Biochemist: A glycine, unusual within a helix, sits beside a tyrosine on the helical face of our target, a spore coat protein from Clostridia. The binder is an antibody Fv.

Target: MANQKQQIAVKNLLSLNDILGAEKLCYEKLEAYIEQAKDKELIALLTDLKQSAQAHYGAVYNYLKSHQQ

Starting design: VH: QVQLVQSGAEVKKPGSSVKVSCKASGGTFSSLVISWVRQAPGQGLEWMGGIFPPFGKPNYAQKFQGRVTITADESSAYMELSSLRSEDTAVYYCATPGDYTSYGSFAYWGQGTLVTVSS VL: DIQMTQSPSTLSASVGDRVTITCRASQNISNLLAWYQQKPGKAPNLLIYKASNLHTGVPSRFSGSGSGTEFTLTISSLQPDDLATYYCQQYLQLYTFGQGTKVEVK

Here is the predicted structure of the unmutated complex.
């Protein structure tokens, strides 16, 4: 029972760590694109997407922190 | 439900610095954007800066750049304001979205810390 | 810097009145705007996020609308508990608050 839960948690941990990396990279790319953009409506869209990536990162990070044993 | 508890009121002399703490309970603090907002007597709200602890790099309002330092650990956030002046007399709040559904808005606020700067 | 301008600065109304507060952004902020209520001696309370979404526990007489540069907070029927100062806040580029609107009873 405990070994089965740990094995499932390890697979989820690896997948969630991959998601963290992707969300952080997305955030960083969006920051760079915003610095290059001139159109105000585009900047608004990119900023909204950037904040969403940060929120997704926080949610996954929080799940991992609360399940580390 | 995140609850934010701040350190107590402080009286400071001009030219000194103050460090205000903000402790989270009832939730995971290290995964939240933590911002510091101040309010001078009879005035409006002014954002000073914030930190997303997993990224570790704070952002500061231009007005406070060079005087403010924001840090965090797993359960607490800290704001240090240096070279204090009388116009820095204010209530200082920490604030957070609490979760990802209201990320950029501040759903939870500390009780505030009055910092009085006088000679 | 994105500047947020609220109007009016002070508003007098009677209980039961429809109250409207306006917030203007100096540039397009999409729907990334929040509204807060603050009573004297208390921390602000979040009312609305993303321009129109009611925060949990906020009475349904509060509503928000707008996008881009013009935003409105509406109280459909003012109650005594609604006497407070109201702030808008953009969160597209860091954070900026409006100067506040104080709502008083006539």
């Amino acid at each position: 029972m405990a070994n089965q839960k740990q094995q499932i948690a390890v697979k989820n941990l690896l997948s969630l760590n991959d998601i963290l990396g992707a969300e952080k990279l997305c955030y960083e790319k969006l920051e760079a694109y915003i610095e290059q953009a001139k159109d105000k409506e585009l900047i608004a869209l990119l900023t909204d997407l950037k904040q969403s990536a940060q929120a997704h990162y926080g949610a996954v990070y929080n799940y991992l922190k609360s399940h580390q044993q | 439900q995140v609850q934010l508890v701040q350190s107590g009121a402080e009286v400071k002399k001009p030219g000194s610095s103050v460090k205000v703490s903000c402790k989270a309970s009832g939730g995971t603090f290290s995964s939240l954007v933590i911002s510091w907002v101040r309010q001078a007597p009879g005035q409006g709200l002014e954002w000073m800066g914030g930190i997303f602890p997993p990224f570790g790099k704070p952002n500061y309002a231009q007005k406070f750049q060079g005087r403010v330092t924001i840090t965090a650990d797993e359960s607490s956030a800290y704001m240090e304001l240096s070279s204090l002046r009388s116009e820095d007399t204010a209530v200082y709040y920490c604030a957070t979205p609490g979760d990802y559904t209201s990320y950029g808005s501040f759903a939870y606020w500390g009780q505030g810390t009055l910092v009085t700067v006088s000679s | 810097d994105i500047q947020m301008t609220q109007s009016p600065s002070t508003l007098s109304a009677s209980v039961g009145d429809r109250v409207t507060i306006t917030c203007r952004a100096s540039q397009n902020i999409s729907n990334l705007l929040a509204w807060y209520q603050q009573k004297p001696g208390k921390a602000p309370n979040l009312l609305i996020y993303k321009a129109s979404n009611l925060h949990t526990g906020v009475p349904s007489r509060f509503s928000g609308s707008g996008s881009g540069t013009e935003f409105t907070l509406t109280i459909s029927s003012l109650q005594p508990d609604d006497l407070a100062t109201y702030y808008c806040q953009q969160y597209l580029q860091l954070y900026t608050f409006g100067q506040g609107t104080k709502v008083e009873v006539k």

Structural biologist: Every structure, gain and loss here is a computational estimate, not a measurement. Numbering is sequential along each chain. Antibody residues carry HC (heavy chain) or LC (light chain), and the rest are the target's.

Biochemist: Gain, loss or no change from LC L32A?

Structural biologist: A predicted loss. This trims a CDR-L1 leucine to a methyl group, but neither version docks reliably, so contacts cannot explain it. The start remains the working design.

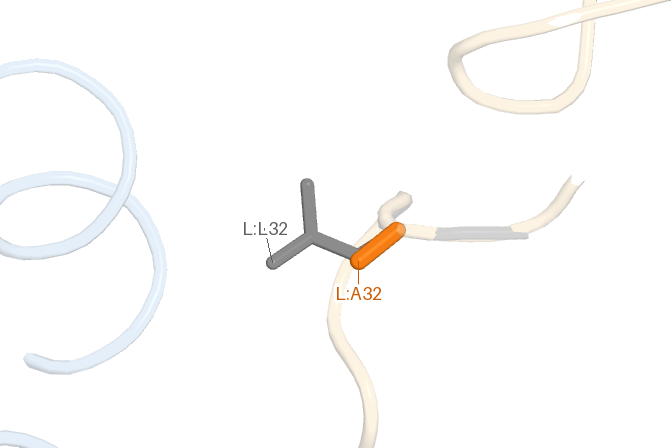
LC L32A, old side chain gray and new orange, with the old binder overlaid on the new pose and no target residue (otherwise blue) near enough to draw. The close-ups each come from a single predicted structure, whose polar contacts are dashed; the description keeps to bonds found in a majority of the models.

Biochemist: Can you tell me whether LC L92Y, in CDR-L3, improves or worsens binding?

Structural biologist: It is predicted to worsen it. Placement is uncertain with either side chain, so the cause is unclear. The leucine stays.

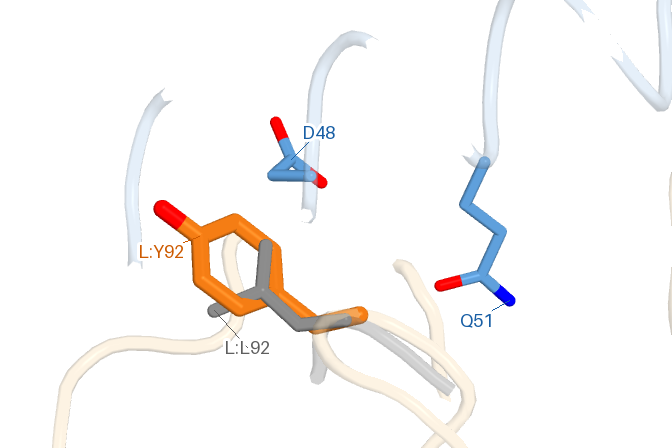
LC L92Y near target D48 and Q51, with the old binder overlaid on the new pose.

Biochemist: Would the LC N28Y variant bind more weakly than the working design, or more strongly?

Structural biologist: Much more strongly, by prediction. A credible pose emerges, with this CDR-L1 tyrosine against K40, E41 and A44. Its ring probably covers the alanine and the hydrocarbon stems of the charged residues better than a short amide can. This becomes the working design.

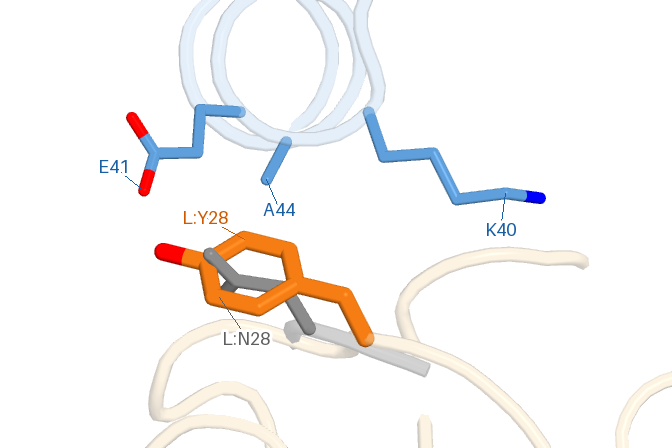
LC N28Y with target K40, E41 and A44.

Biochemist: Rate HC P54N together with LC S30T.

Structural biologist: Very harmful, the prediction says, and both are dropped. The CDR-H2 proline rested against Y57 and Y61, while the CDR-L1 serine only grazed A44. Now there is no dependable pose. Losing a rigid, nonpolar partner for those tyrosines is a plausible cause, but the substitutions are not separated.

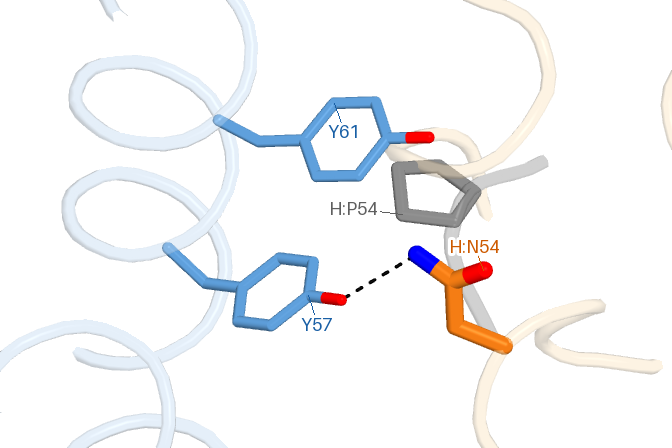
HC P54N with target Y57 and Y61.

Biochemist: Are HC S30D and HC Y100K tolerated together without loss of affinity?

Structural biologist: No, predicted affinity falls. In CDR-H1, the serine brushed Y61 and K65, while aspartate settles against both and forms a salt bridge with K65. In CDR-H3, tyrosine covered A55, G58 and A59 and hydrogen-bonded to the G58 backbone, whereas lysine holds no lasting contact. That loss may outweigh the new bridge. Neither is kept.

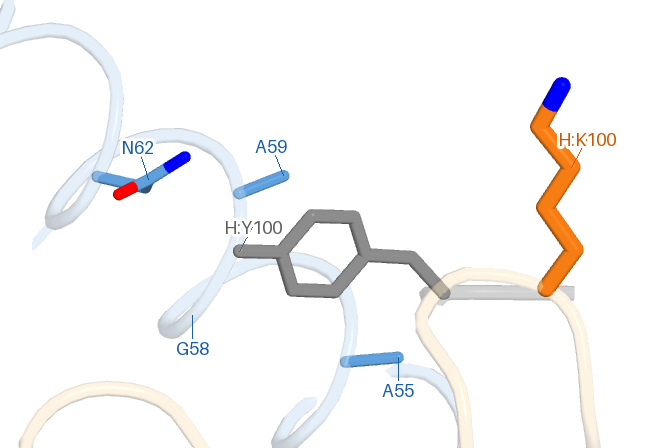
HC Y100K with target A55, G58, A59 and N62.

Biochemist: Gain, loss or no change from HC S30F with LC Y28E?

Structural biologist: A large predicted loss, so we keep neither. Phenylalanine leans on Y61, but glutamate gives up the tyrosine's patch and only skims K40, perhaps disfavored by nearby E41. HC T28 reaches N62, while HC F52 loses G58 and HC P54 loses Y61. Either substitution could contribute.

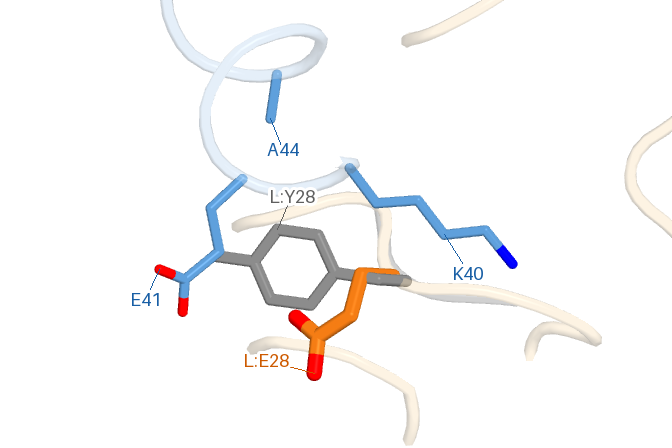
LC Y28E with target K40, E41 and A44.

Biochemist: Does HC F55L improve or worsen binding?

Structural biologist: It worsens it in the model. The CDR-H2 phenylalanine lay against K24, Y27 and Y57, and leucine keeps the first two but trades Y57 for E28. Neighbors shift too: HC S31 leaves G58 and N62 for Q54 and Y61, and HC F52 loses G58. A ring seems better suited to spanning the tyrosines, and it stays.

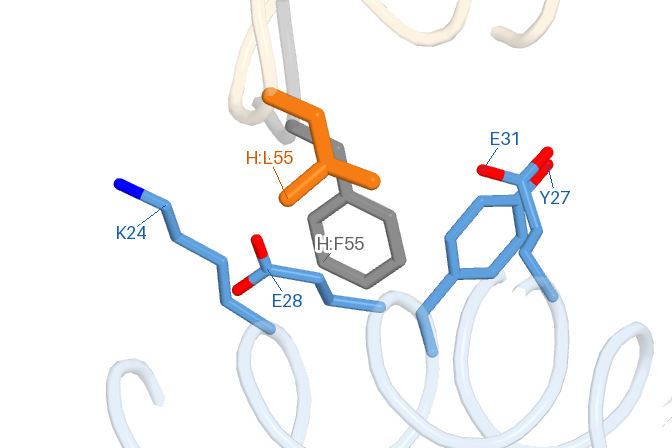
HC F55L with target K24, Y27, E28 and E31, the old binder overlaid on the new pose.

Biochemist: Would the HC Y100R variant bind more weakly or more strongly?

Structural biologist: More weakly, the model suggests. Arginine retains A55 but loses G58, including the hydrogen bond, and A59. LC Y28 also slips off A44. These small, uncharged target residues probably suit a flat ring better than a flexible cation. Tyrosine stays.

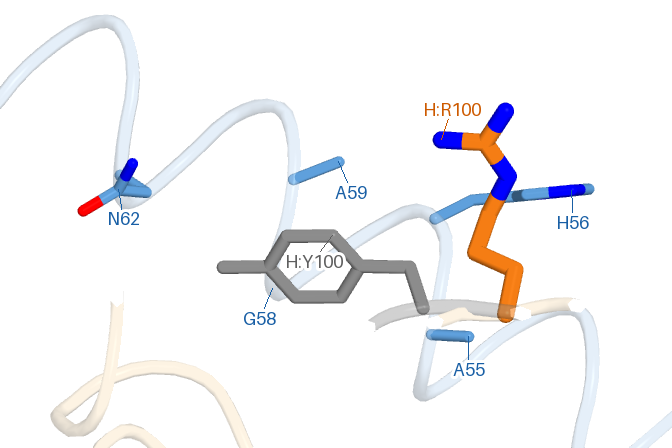
HC Y100R with target A55, H56, G58, A59 and N62.

Biochemist: Rate HC Y100D combined with LC Y28S.

Structural biologist: Very harmful, as computed. One tyrosine covered A55, G58 and A59, the other K40, E41 and A44. With short polar residues replacing both, the antibody has no reliable placement. I cannot divide the blame, and neither is carried forward.

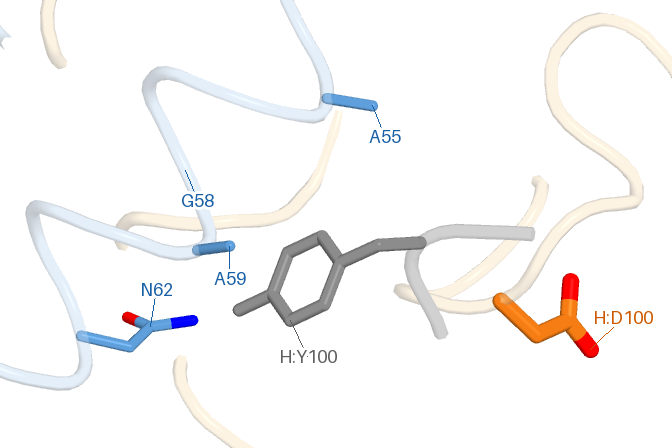
HC Y100D with target A55, G58, A59 and N62.

Biochemist: Is HC Y100S tolerated without loss of affinity?

Structural biologist: No, affinity is expected to drop. Serine makes only glancing contact with A55, leaving G58 and A59. Since it is neutral, unwanted charge cannot be the whole story here, and the ring's coverage probably matters. The working design stands.

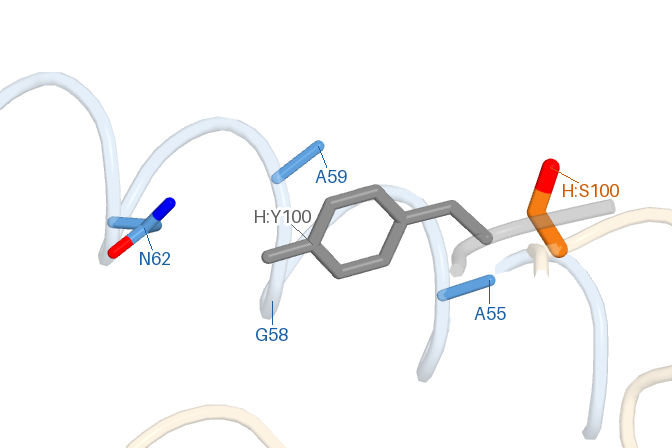
HC Y100S with target A55, G58, A59 and N62.

Biochemist: Gain, loss or no change from LC L92W?

Structural biologist: A large computed loss. Leucine sits against A44 and T47 in the working design, and with tryptophan the pose becomes uncertain. Given the earlier tyrosine result, large rings may not fit here. We retain leucine.

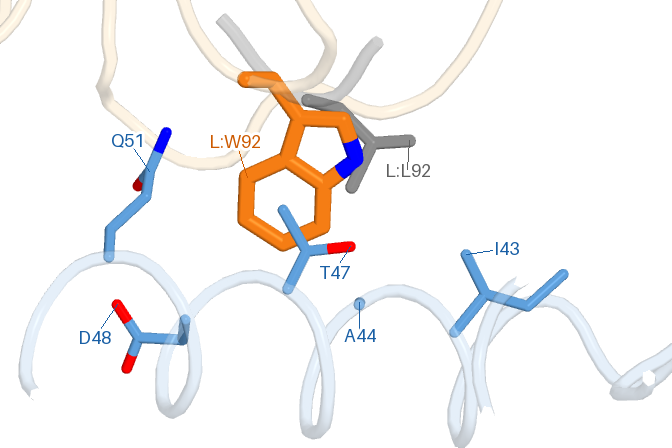
LC L92W with target I43, A44, T47, D48 and Q51.

Biochemist: Can you tell me whether HC P58T with LC Y91G improves or worsens binding?

Structural biologist: The pair is predicted to improve it. HC position 58, in CDR-H2, has no stable target contact either way. LC position 91, in CDR-L3, hydrogen-bonds to Q51 through its backbone, which glycine preserves. HC K57 gains a salt bridge with E31 and LC L92 a backbone hydrogen bond to Q51, while LC Y28 loses K40 and LC K50 its bridge to D48. The loops may settle differently, though neither substitution can be credited alone. Both enter the working design.

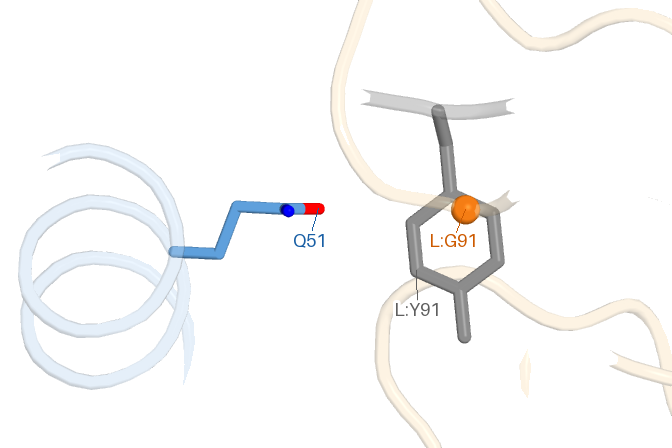
LC Y91G with target Q51.

Biochemist: Would the LC L92E variant bind more weakly or more strongly?

Structural biologist: More weakly, by prediction. Glutamate keeps the contacts with A44 and T47 and the backbone bond to Q51, so contacts alone do not explain it. Partly burying a carboxylate near D48 may be costly. Leucine remains.

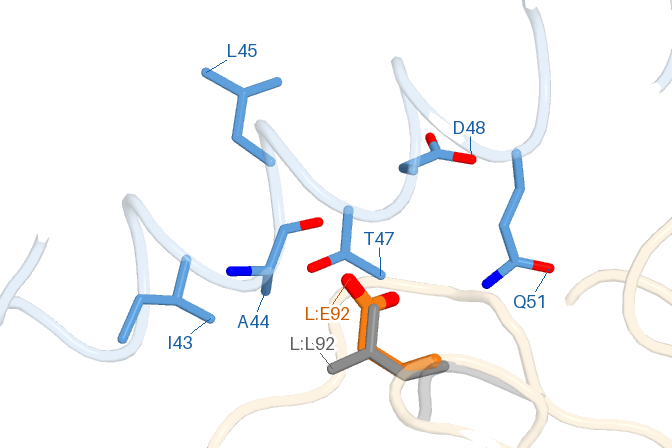
LC L92E with target I43, A44, L45, T47, D48 and Q51.

Biochemist: Rate LC L32R.

Structural biologist: Very harmful in the prediction, so it is set aside. Leucine rested against D48. Arginine forms a salt bridge with it, but HC Y103 loses its hydrogen bond to that same aspartate. The new partner may displace a more useful one.

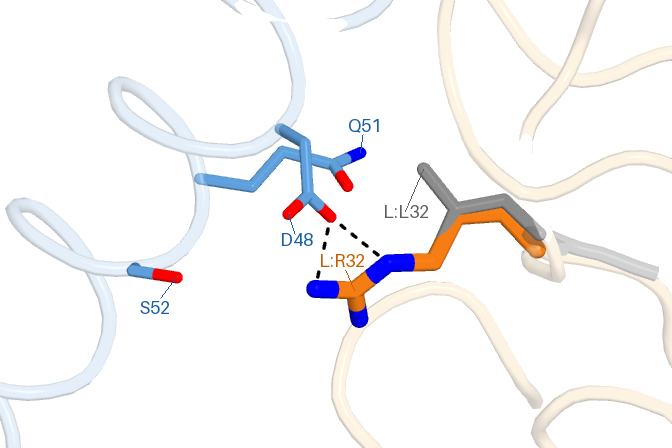
LC L32R with target D48, Q51 and S52.

Biochemist: Are HC S31N and HC Y103F tolerated together?

Structural biologist: No, modelled affinity falls sharply. The CDR-H1 serine touched G58 and N62, while asparagine finds no consistent partner. The CDR-H3 tyrosine bonded to D48 and lay along Q51, S52 and A55. Phenylalanine, lacking the hydroxyl, loses D48 and S52 and picks up Q54. HC Y100 also loses A59 and LC L92 its Q51 bond, although the LC Y28 contact with K40 and the LC K50 bridge return. Neither substitution is kept.

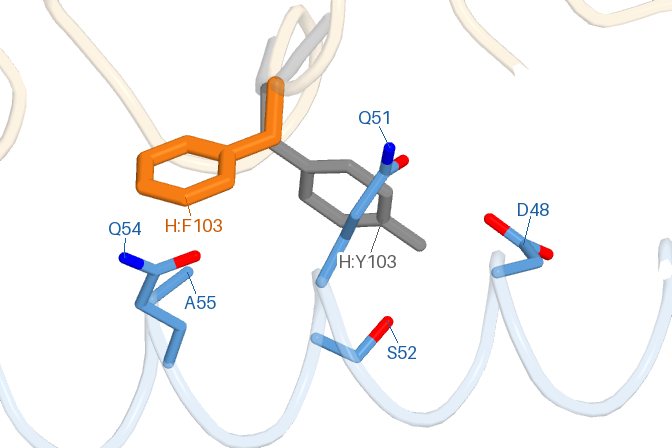
HC Y103F, from the variant with HC S31N, beside target D48, Q51, S52, Q54 and A55.

Biochemist: Gain, loss or no change from HC S31D with HC Y103F?

Structural biologist: A large predicted loss, and both are discarded. Aspartate preserves the contacts with G58 and N62. Phenylalanine touches only Q54 and A55, and the bonds from HC Y103 to D48 and LC L92 to Q51 again disappear. The missing hydroxyl is the common suspect, though that substitution never appears alone.

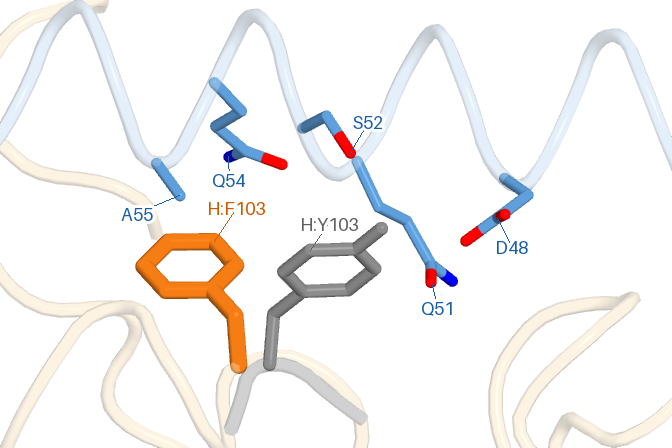
HC Y103F, from the variant with HC S31D, beside target D48, Q51, S52, Q54 and A55.

Biochemist: Which design is best overall?

Structural biologist: The one carrying LC N28Y, HC P58T and LC Y91G. It is predicted to bind far better than the start, with moderate confidence in its interface.

Final design: VH: QVQLVQSGAEVKKPGSSVKVSCKASGGTFSSLVISWVRQAPGQGLEWMGGIFPPFGKTNYAQKFQGRVTITADESSAYMELSSLRSEDTAVYYCATPGDYTSYGSFAYWGQGTLVTVSS VL: DIQMTQSPSTLSASVGDRVTITCRASQYISNLLAWYQQKPGKAPNLLIYKASNLHTGVPSRFSGSGSGTEFTLTISSLQPDDLATYYCQQGLQLYTFGQGTKVEVK

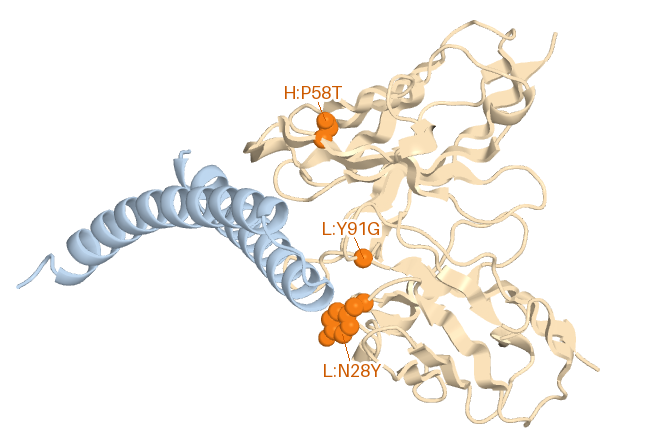
The final complex, target pale blue and binder pale orange, with side chains that differ from the start as orange spheres.

Biochemist: What does this target want from a binder?

Structural biologist: The predictions favor aromatic cover along the helical face: LC Y28 over E41 and A44, HC Y100 over A55 and A59, and HC F55 against K24, Y27 and Y57. HC F52 and HC P54 add nonpolar contact around Y57, and small HC S31 meets G58 and N62. Leucine is preferred at LC 32, beside D48, and at LC 92, against A44 and T47.

Among polar contacts, D48 appears to want the HC Y103 hydroxyl, while Q51 bonds to LC Y95 and the backbones of LC G91 and LC L92. Salt bridges join HC K57 to E31 and framework HC E74 to K65.

The predictions argue against swapping those rings for short or charged side chains, putting large aromatics or glutamate at LC 92, and adding a salt bridge at the expense of an existing contact.